Interviewer: The target is a DUF304 domain-containing protein, or one domain of it: MKTFIAEEPKILWTILFFMAMTYAYALEGNIQYFAYAAMAVSFLALTTRYHLTVEEDRLVMIIKVAGVKVRTKQLQAMEITNVHQIIAGSKVIFIVTGKSGQQMKIHRFKPHSFEQEVSEFVDRNELQIKQTVTKERKQ

The starting minibinder is: SEEAKKIIKEALKEVEDDAFEAKAFLDYDDENGDSDPIDVFAEEIEYIAAELVIDFLEDLLSN

Predicted complex (target, then binder):
Amino acid sequence: MKTFIAEEPKILWTILFFMAMTYAYALEGNIQYFAYAAMAVSFLALTTRYHLTVEEDRLVMIIKVAGVKVRTKQLQAMEITNVHQIIAGSKVIFIVTGKSGQQMKIHRFKPHSFEQEVSEFVDRNELQIKQTVTKERKQ
Amino acid sequence: SEEAKKIIKEALKEVEDDAFEAKAFLDYDDENGDSDPIDVFAEEIEYIAAELVIDFLEDLLSN
């Protein structure tokens, strides 16, 4: 049993937060409202943590915002009908779909060995995996 | 300053990678249509945010 942690992209949301703060401080009207909303979204994103646990025969994901558990996703291996691997440049996204339509999106976890652990889970439980490679070479 | 431009370019690359990853998921959802609506909405917001930050960083570099 191994546990992995993912965060939302820090650089993206930090920059957006400060961009929005500048507009909220300096401007009035409707743009000011949008700036406050952007600050709030950025703050929530920066405090979001995903905890993935890869067990022998199930996947468990806990989503926390500001330290508070807001969502738990769980998939037993016997419930899984599809595993799709998207390769986007150097990044990998696993999309795991259950027979009741429930879905788990697995990406950005650390340590990076999560990719191997998810692949081993797929092999161990004899699940089928599909792969899509997204082009990165449009120079 | 050259050091500031280097930091901005590194940030731009990272945000561009984030945008590319978000777009890859959104394209998957367009083709398959079976994704969790919450995940799709969150990724759409992230993609919009990334494009805004990219425009800002590119503007800083171009002066």
């Amino acid at each position: 049993m191994k546990t992995f942690i993912a965060e939302e992209p820090k650089i993206l949301w930090t920059i957006l937060f400060f961009m929005a703060m500048t507009y909220a401080y300096a401007l009035e009207g409707n743009i000011q409202y949008f700036a406050y909303a952007a600050m709030a979204v950025s703050f929530l994103a920066l405090t979001t943590r995903y905890h993935l646990t890869v067990e022998e025969d199930r996947l468990v994901m806990i989503i926390k915002v500001a330290g508070v558990k807001v969502r738990t996703k769980q998939l037993q291996a016997m419930e899984i009908t599809n595993v799709h691997q998207i390769i986007a440049g150097s990044k990998v996204i696993f999309i795991v779909t259950g027979k009741s339509g429930q879905q788990m999106k697995i990406h950005r976890f650390k340590p990076h060995s999560f990719e191997q652990e998810v692949s081993e889970f797929v092999d161990r439980n004899e699940l089928q995996i599909k792969q899509t490679v997204t082009k990165e070479r449009k120079q | 300053s050259e050091e500031a431009k280097k930091i901005i370019k590194e940030a731009l690359k990272e945000v561009e990678d984030d945008a590319f990853e978000a777009k890859a998921f959104l394209d998957y959802d367009d083709e398959n249509g079976d994704s969790d609506p919450i995940d799709v909405f969150a990724e759409e917001i992230e993609y919009i945010a990334a494009e805004l930050v990219i425009d800002f960083l590119e503007d800083l570099l171009s002066n």

Designer: All the structures and outcomes we discuss are computed predictions, plausible but not confirmed by measurement.

Interviewer: The first step is A49K+A50V in the binder's second helix, where A49 rests on target W13 and A50 on target L12. Could this weaken the interaction?

Designer: Yes, it likely weakens it greatly. No reliable bound arrangement emerges, so there are no new contacts to describe. Larger side chains, one of them charged, may not fit against this hydrophobic patch. The starting design remains the template, the best so far, on which we build.

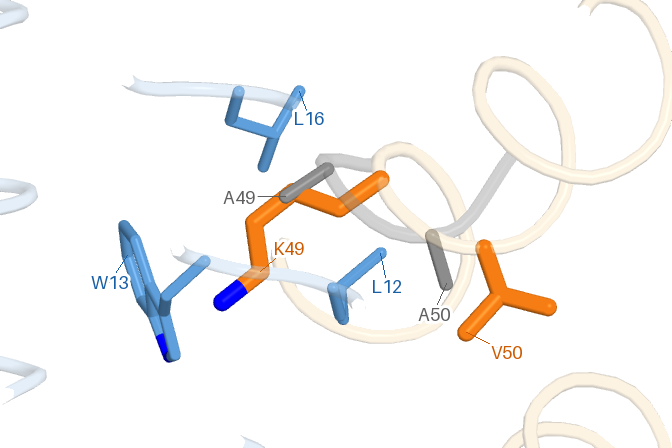
Binder substitutions A49K+A50V beside target L12, W13 and L16, with old side chains in gray, new ones in orange and target residues in blue. The close-ups each come from a single predicted structure, whose polar contacts are dashed; some don't hold up in repeat predictions, and the text doesn't count them.

Interviewer: Binder F20 lies against target A88, T134, K135 and E136, and binder V53 against target I15 and L16. After F20H+V53T, does binding go down?

Designer: Yes, it is predicted to go down. H20 finds no stable partner, and T53 keeps only target I15. Both substitutions make a hydrophobic side chain more polar, which probably costs packing, though I cannot separate their effects.

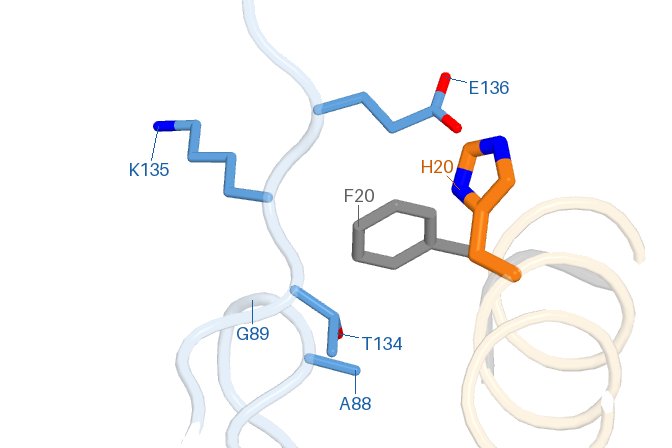
Binder F20H with target A88, T134, K135 and E136.

Interviewer: Binder A49 sits on target W13, while binder L52 only grazes target M19. Is the interaction likely to be reinforced by A49L+L52A?

Designer: No, it is likely to be badly undermined. L49 reaches target W13 and L16, and A52 has no lasting contact. Elsewhere, binder D36 loses its salt bridges to target R71 and K73, and binder D39 its bridge to K73. The leucine may wedge the helix away, trading distant contacts for a local one.

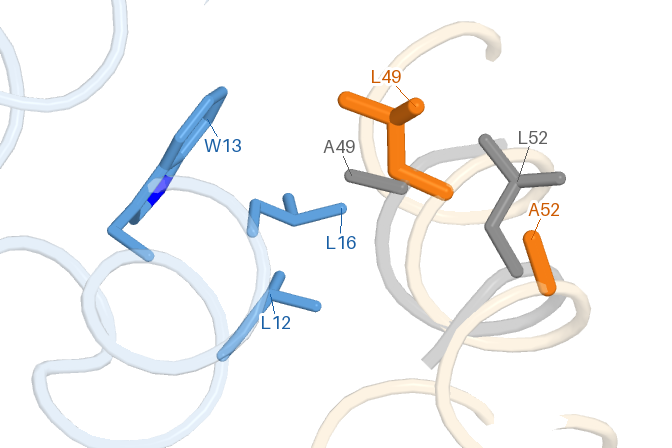
Binder A49L+L52A with target L12, W13 and L16.

Interviewer: In the binder's first helix, K13 has no regular partner and F25 leans on target I95 and K105. Is K13D+F25L expected to keep, gain or lose binding?

Designer: It is likely to gain binding, and both substitutions enter the template. D13 forms salt bridges with target R137 and K138, while L25 settles against target I93 and H107. Binder E21 also packs against target R108, and binder D29 pairs with target K105. An acid plausibly suits those basic neighbours better than lysine, and leucine may fit the target's strands more easily, but neither can take the credit alone.

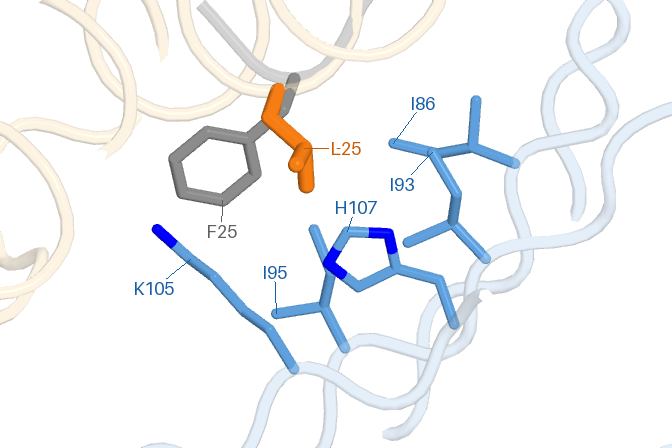
Binder F25L with target I93, I95, K105 and H107.

Interviewer: Binder V15 touches target L12, and D36, in the binder's loop, pairs with target R71 and K73. Does V15S+D36E make the binder less effective?

Designer: Yes, it is predicted to bind less effectively. S15 leaves target L12, and E36 bridges only to target R71. Binder A50 and V53 also lose L12, although binder D18 picks it up and the loop gains hydrogen bonds. Serine may be too small and polar to maintain the hydrophobic cluster around that leucine.

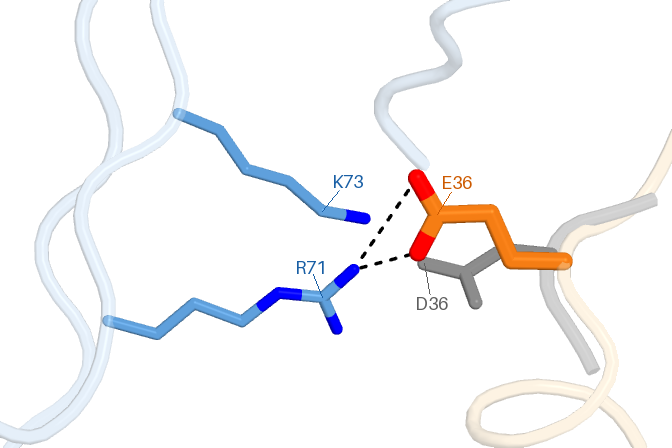
Binder D36E with target R71 and K73.

Interviewer: Binder D17 has a salt bridge to target R137, and binder F56 covers target I15 and M19. Would D17P+F56W outperform the template?

Designer: No, it is expected to underperform. P17 gives up the bridge and merely brushes target K91. W56 keeps target M19, but both it and binder L57 lose target I15. Proline may strain the helix, and tryptophan may be too bulky to sit as phenylalanine does.

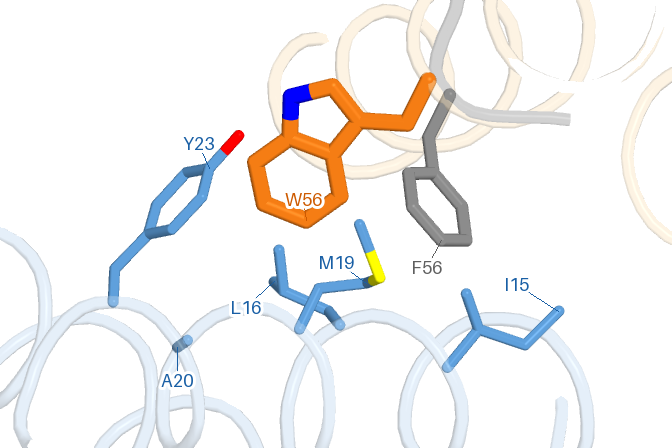
Binder F56W with target I15, L16 and M19.

Interviewer: Binder V15 meets target L12. Binder E21 lies against target K91, I93, H107 and R108, with a salt bridge to K91 and a hydrogen bond to H107. Could V15A+E21D weaken the interaction?

Designer: Yes, it likely weakens it. A15 hardly reaches target L12, and D21 retains only target K91. A few contacts appear elsewhere, but binder E14 and F20 lose packing. Both substitutions preserve the chemistry and shorten the side chain, suggesting that reach matters at one or both positions.

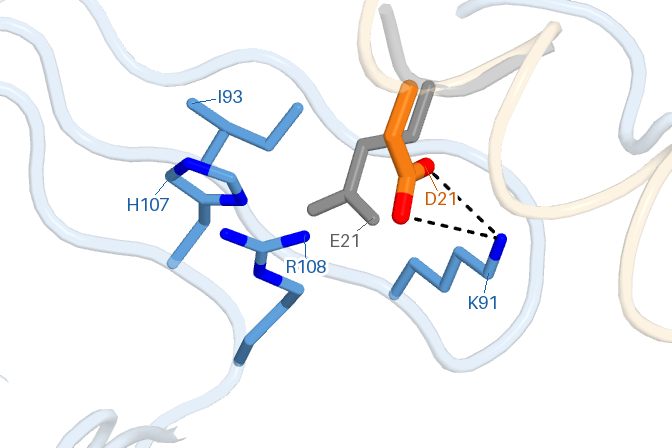
Binder E21D with target K91, I93, H107 and R108.

Interviewer: Binder D13 pairs with target R137 and K138, and binder L57 rests on target I15. After D13E+L57Y, does binding fall?

Designer: Yes, predicted binding falls sharply. E13 exchanges its salt bridges for a backbone hydrogen bond with target R137. Y57 stays on target I15, but binder F56 loses it. The longer acid may misplace its charge, while the tyrosine may crowd its neighbour.

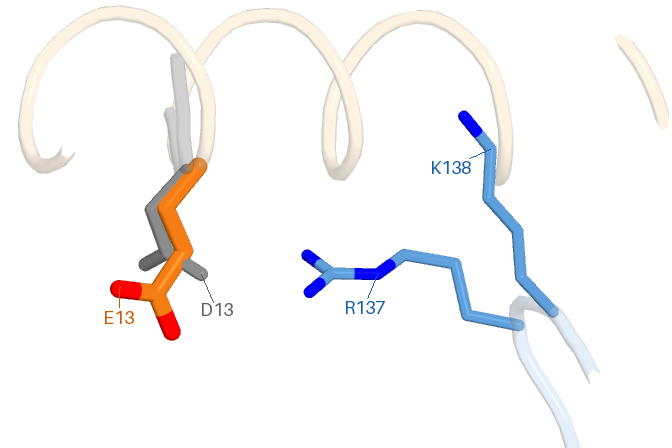
Binder D13E with target R137 and K138.

Interviewer: Binder E21 engages target K91, I93, H107 and R108, while binder V53 nestles among target L12, I15 and L16. Is E21A+V53E likely to reinforce the interaction?

Designer: No, it likely undermines it severely, and the binder shifts position. A21 touches target K91 and I93 without the polar bonds, and E53 moves to target I11. Binder V15 loses target L12, and binder E14 turns from target I11 to K91. Removing a charge from a basic site and adding one to a hydrophobic site are probably both costly.

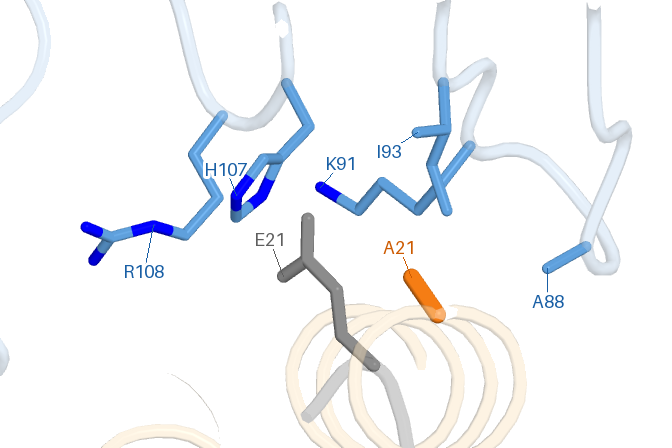
Binder E21A with target K91, I93, H107 and R108.

Interviewer: Binder V15 contacts target L12, and binder L57 contacts target I15. Should V15A+L57M keep, gain or lose binding?

Designer: It is likely to lose a great deal. M57 still meets target I15, but A15 has no stable contact. Binder E14 also loses target I11, and binder E46 loses target W13. Every variant that shrinks V15 fares worse, hinting that valine helps seat the binder, though it never changes alone.

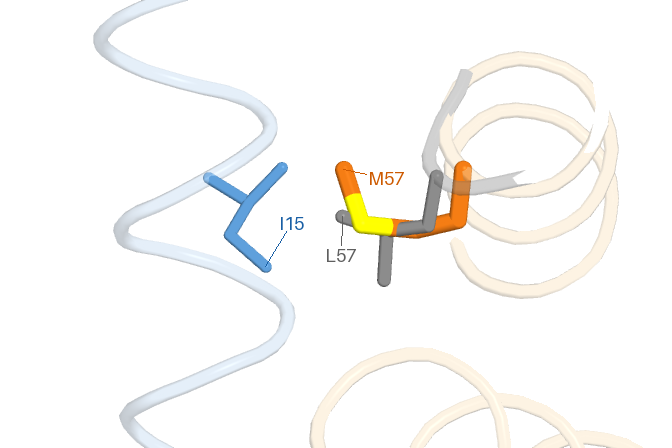
Binder L57M with target I15.

Interviewer: Binder E16 only skims target K138, and binder A24 just reaches target A88 and I93. Does E16Q+A24L render the binder less effective?

Designer: No, it is predicted to bind more effectively, so the pair joins the template. Q16 lies along target R137 and hydrogen-bonds to it, while L24 packs against target I93. Binder D17 and F20 gain packing with target K91, although E21 gives up some of its own and F20 loses target T134. Leucine may fill space that alanine leaves, and the amide may suit the arginine; either could drive the gain.

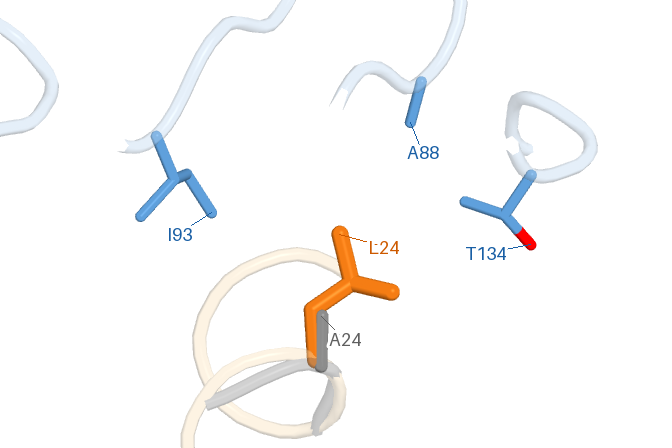
Binder A24L with target A88, I93 and T134.

Interviewer: Binder I45 has faint contact with target W13 and V41, and binder A49 sits against that same tryptophan. Is it fair to say I45W+A49I outperforms the template?

Designer: No, it underperforms in the prediction. W45 finds no lasting partner. I49 spreads over target L12, W13 and L16, but binder E46 comes away from target P9 and W13. As with leucine at 49, wider local contact accompanies losses elsewhere, suggesting that the helix needs a small residue to approach closely.

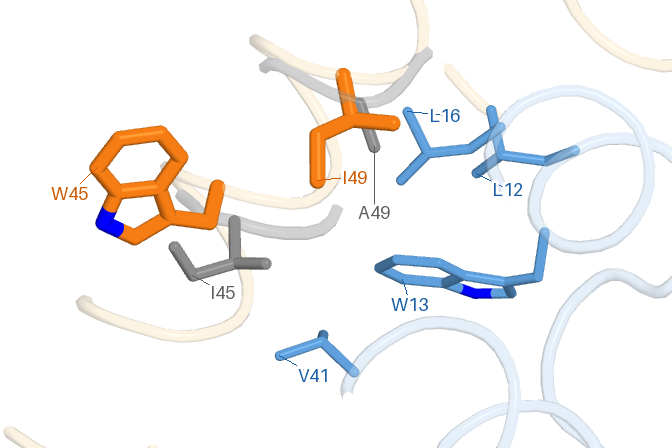
Binder I45W+A49I with target L12, W13, L16 and V41.

Interviewer: Binder E14 leans on target I11, and D34 in the binder's loop grazes target G101. Could E14S+D34N weaken the interaction?

Designer: Unlikely; it should stay similar, and the template is unchanged. S14 scarcely meets target I11, while N34 packs against target Q103 and hydrogen-bonds to it. Binder F20, L24 and Y28 each lose some packing, so gains and losses may cancel.

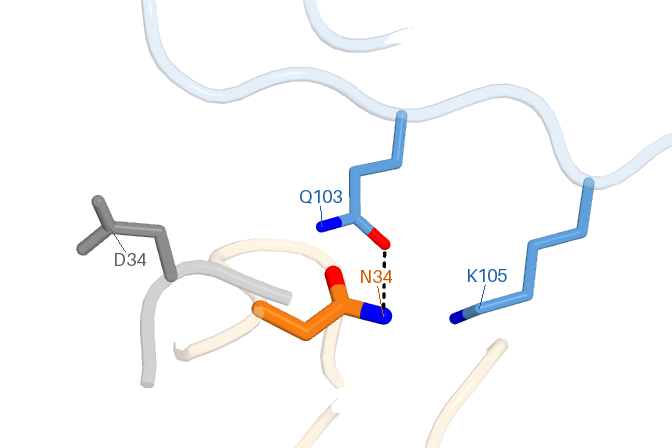
Binder D34N with target Q103 and K105.

Interviewer: Binder D18 rests against target P9, and binder A50 against target L12. Does binding drop after D18M+A50H?

Designer: Yes, it is expected to drop steeply. M18 touches target P9 and I11, and H50 remains on target L12. Despite some gains elsewhere, binder V15 loses L12, and binder D17 and F20 lose target K91. Histidine may overfill the space around the leucine, consistent with the variant containing A50V, but methionine could contribute too.

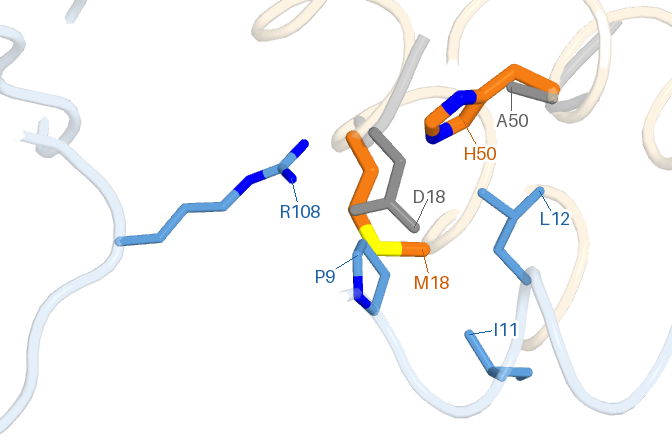
Binder D18M+A50H with target P9, I11, L12 and R108.

Interviewer: Binder I45 lightly touches target W13 and V41, and binder V53 fits among target L12, I15 and L16. Is I45Y+V53F likely to strengthen the interaction?

Designer: No, it is likely to be much weaker. Y45 lies on target W13, and F53 keeps valine's partners. Yet binder V15 loses target L12, and binder I38 and D39 lose target R71. The rings may prop the second helix out of place, so hydrophobicity alone seems insufficient here.

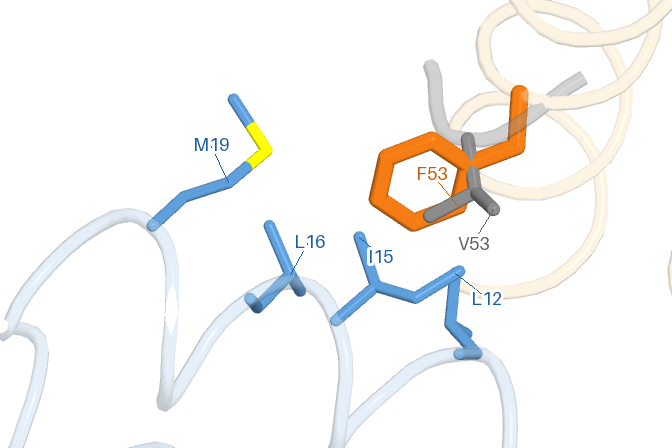
Binder V53F with target L12, I15, L16 and M19.

Interviewer: Neither I7 nor N32 of the binder makes sustained contact with the target. Is I7A+N32H expected to keep, gain or lose binding?

Designer: It is likely to keep it, and the template stays. A7 remains out of contact, and H32 only brushes target H84. Both positions are probably too peripheral for these substitutions to matter much.

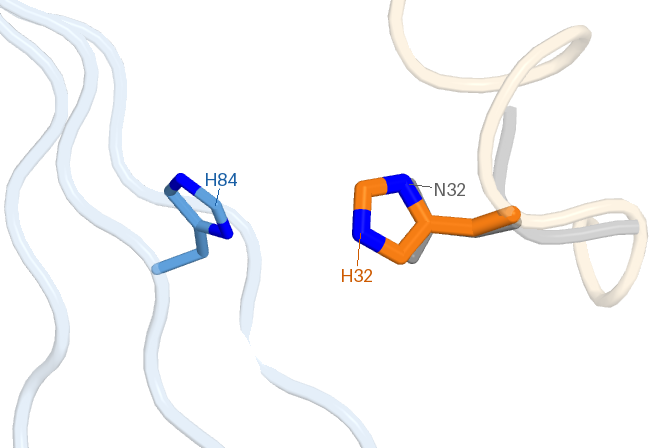
Binder N32H with target H84.

Interviewer: Binder E14 touches target I11, and binder D36 bridges to target R71 and K73. Does E14N+D36E leave the binder less effective?

Designer: No, it is predicted to be about equally effective, so it is not carried forward. N14 keeps target I11, while E36 bridges only to target R71. Binder I38 loses R71, but binder D34 and S35 gain hydrogen bonds to target Q103 and K105, respectively, perhaps compensating. That tolerance of D36E points to V15S as the likelier problem in the earlier pairing.

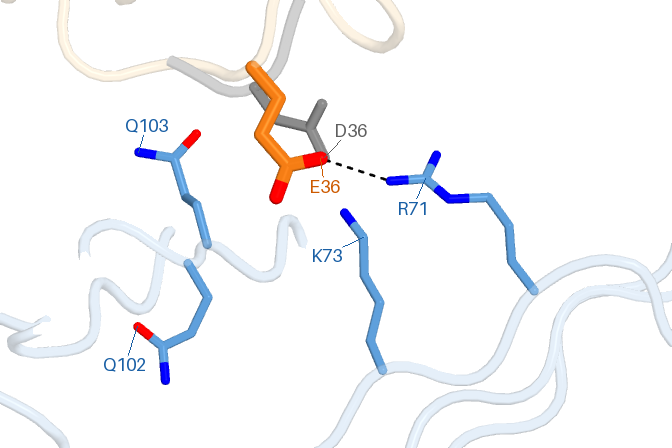
Binder D36E with target R71, K73, Q102 and Q103.

Interviewer: Which design comes out best overall?

Designer: The predicted best carries K13D+E16Q+A24L+F25L: SEEAKKIIKEALDEVQDDAFEAKLLLDYDDENGDSDPIDVFAEEIEYIAAELVIDFLEDLLSN

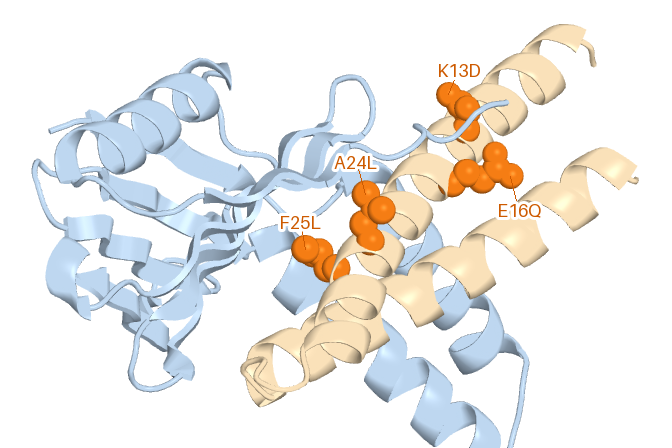
The final complex, with the target in pale blue, the binder in pale orange and the side chains of K13D+E16Q+A24L+F25L as orange spheres.

Interviewer: What does this target want from a binder?

Designer: The predictions favor acids of suitable length facing its basic residues. Binder D13 and D17 pair with target R137, binder E21 with target K91, binder D29 and E43 with target K105, binder D36 and D39 with target R71 and K73, and binder E46 with target R108. The binder appears to do best with aspartate at 13 and glutamate at 21, with neutral Q16 adding a hydrogen bond.

They also favor closely fitted hydrophobic side chains. Binder F20, L24, L25 and Y28 cover the target's strands around A88, I93 and I95. Against the target helix from L12 to M19, the preferred binder residues are V15, V53, F56 and L57, with small alanines at 49 and 50. Binder positions 7, 14, 32, 34 and 36 tolerate the substitutions tried.

In the binder, the predictions argue against enlarging 45, 49 or 50, shortening 15 or 21, placing polar or aromatic residues at 53, and putting proline at 17. Because the substitutions come in pairs, these are inferences, but one pattern recurs: a larger side chain can touch more of the target while the binder as a whole fits less well.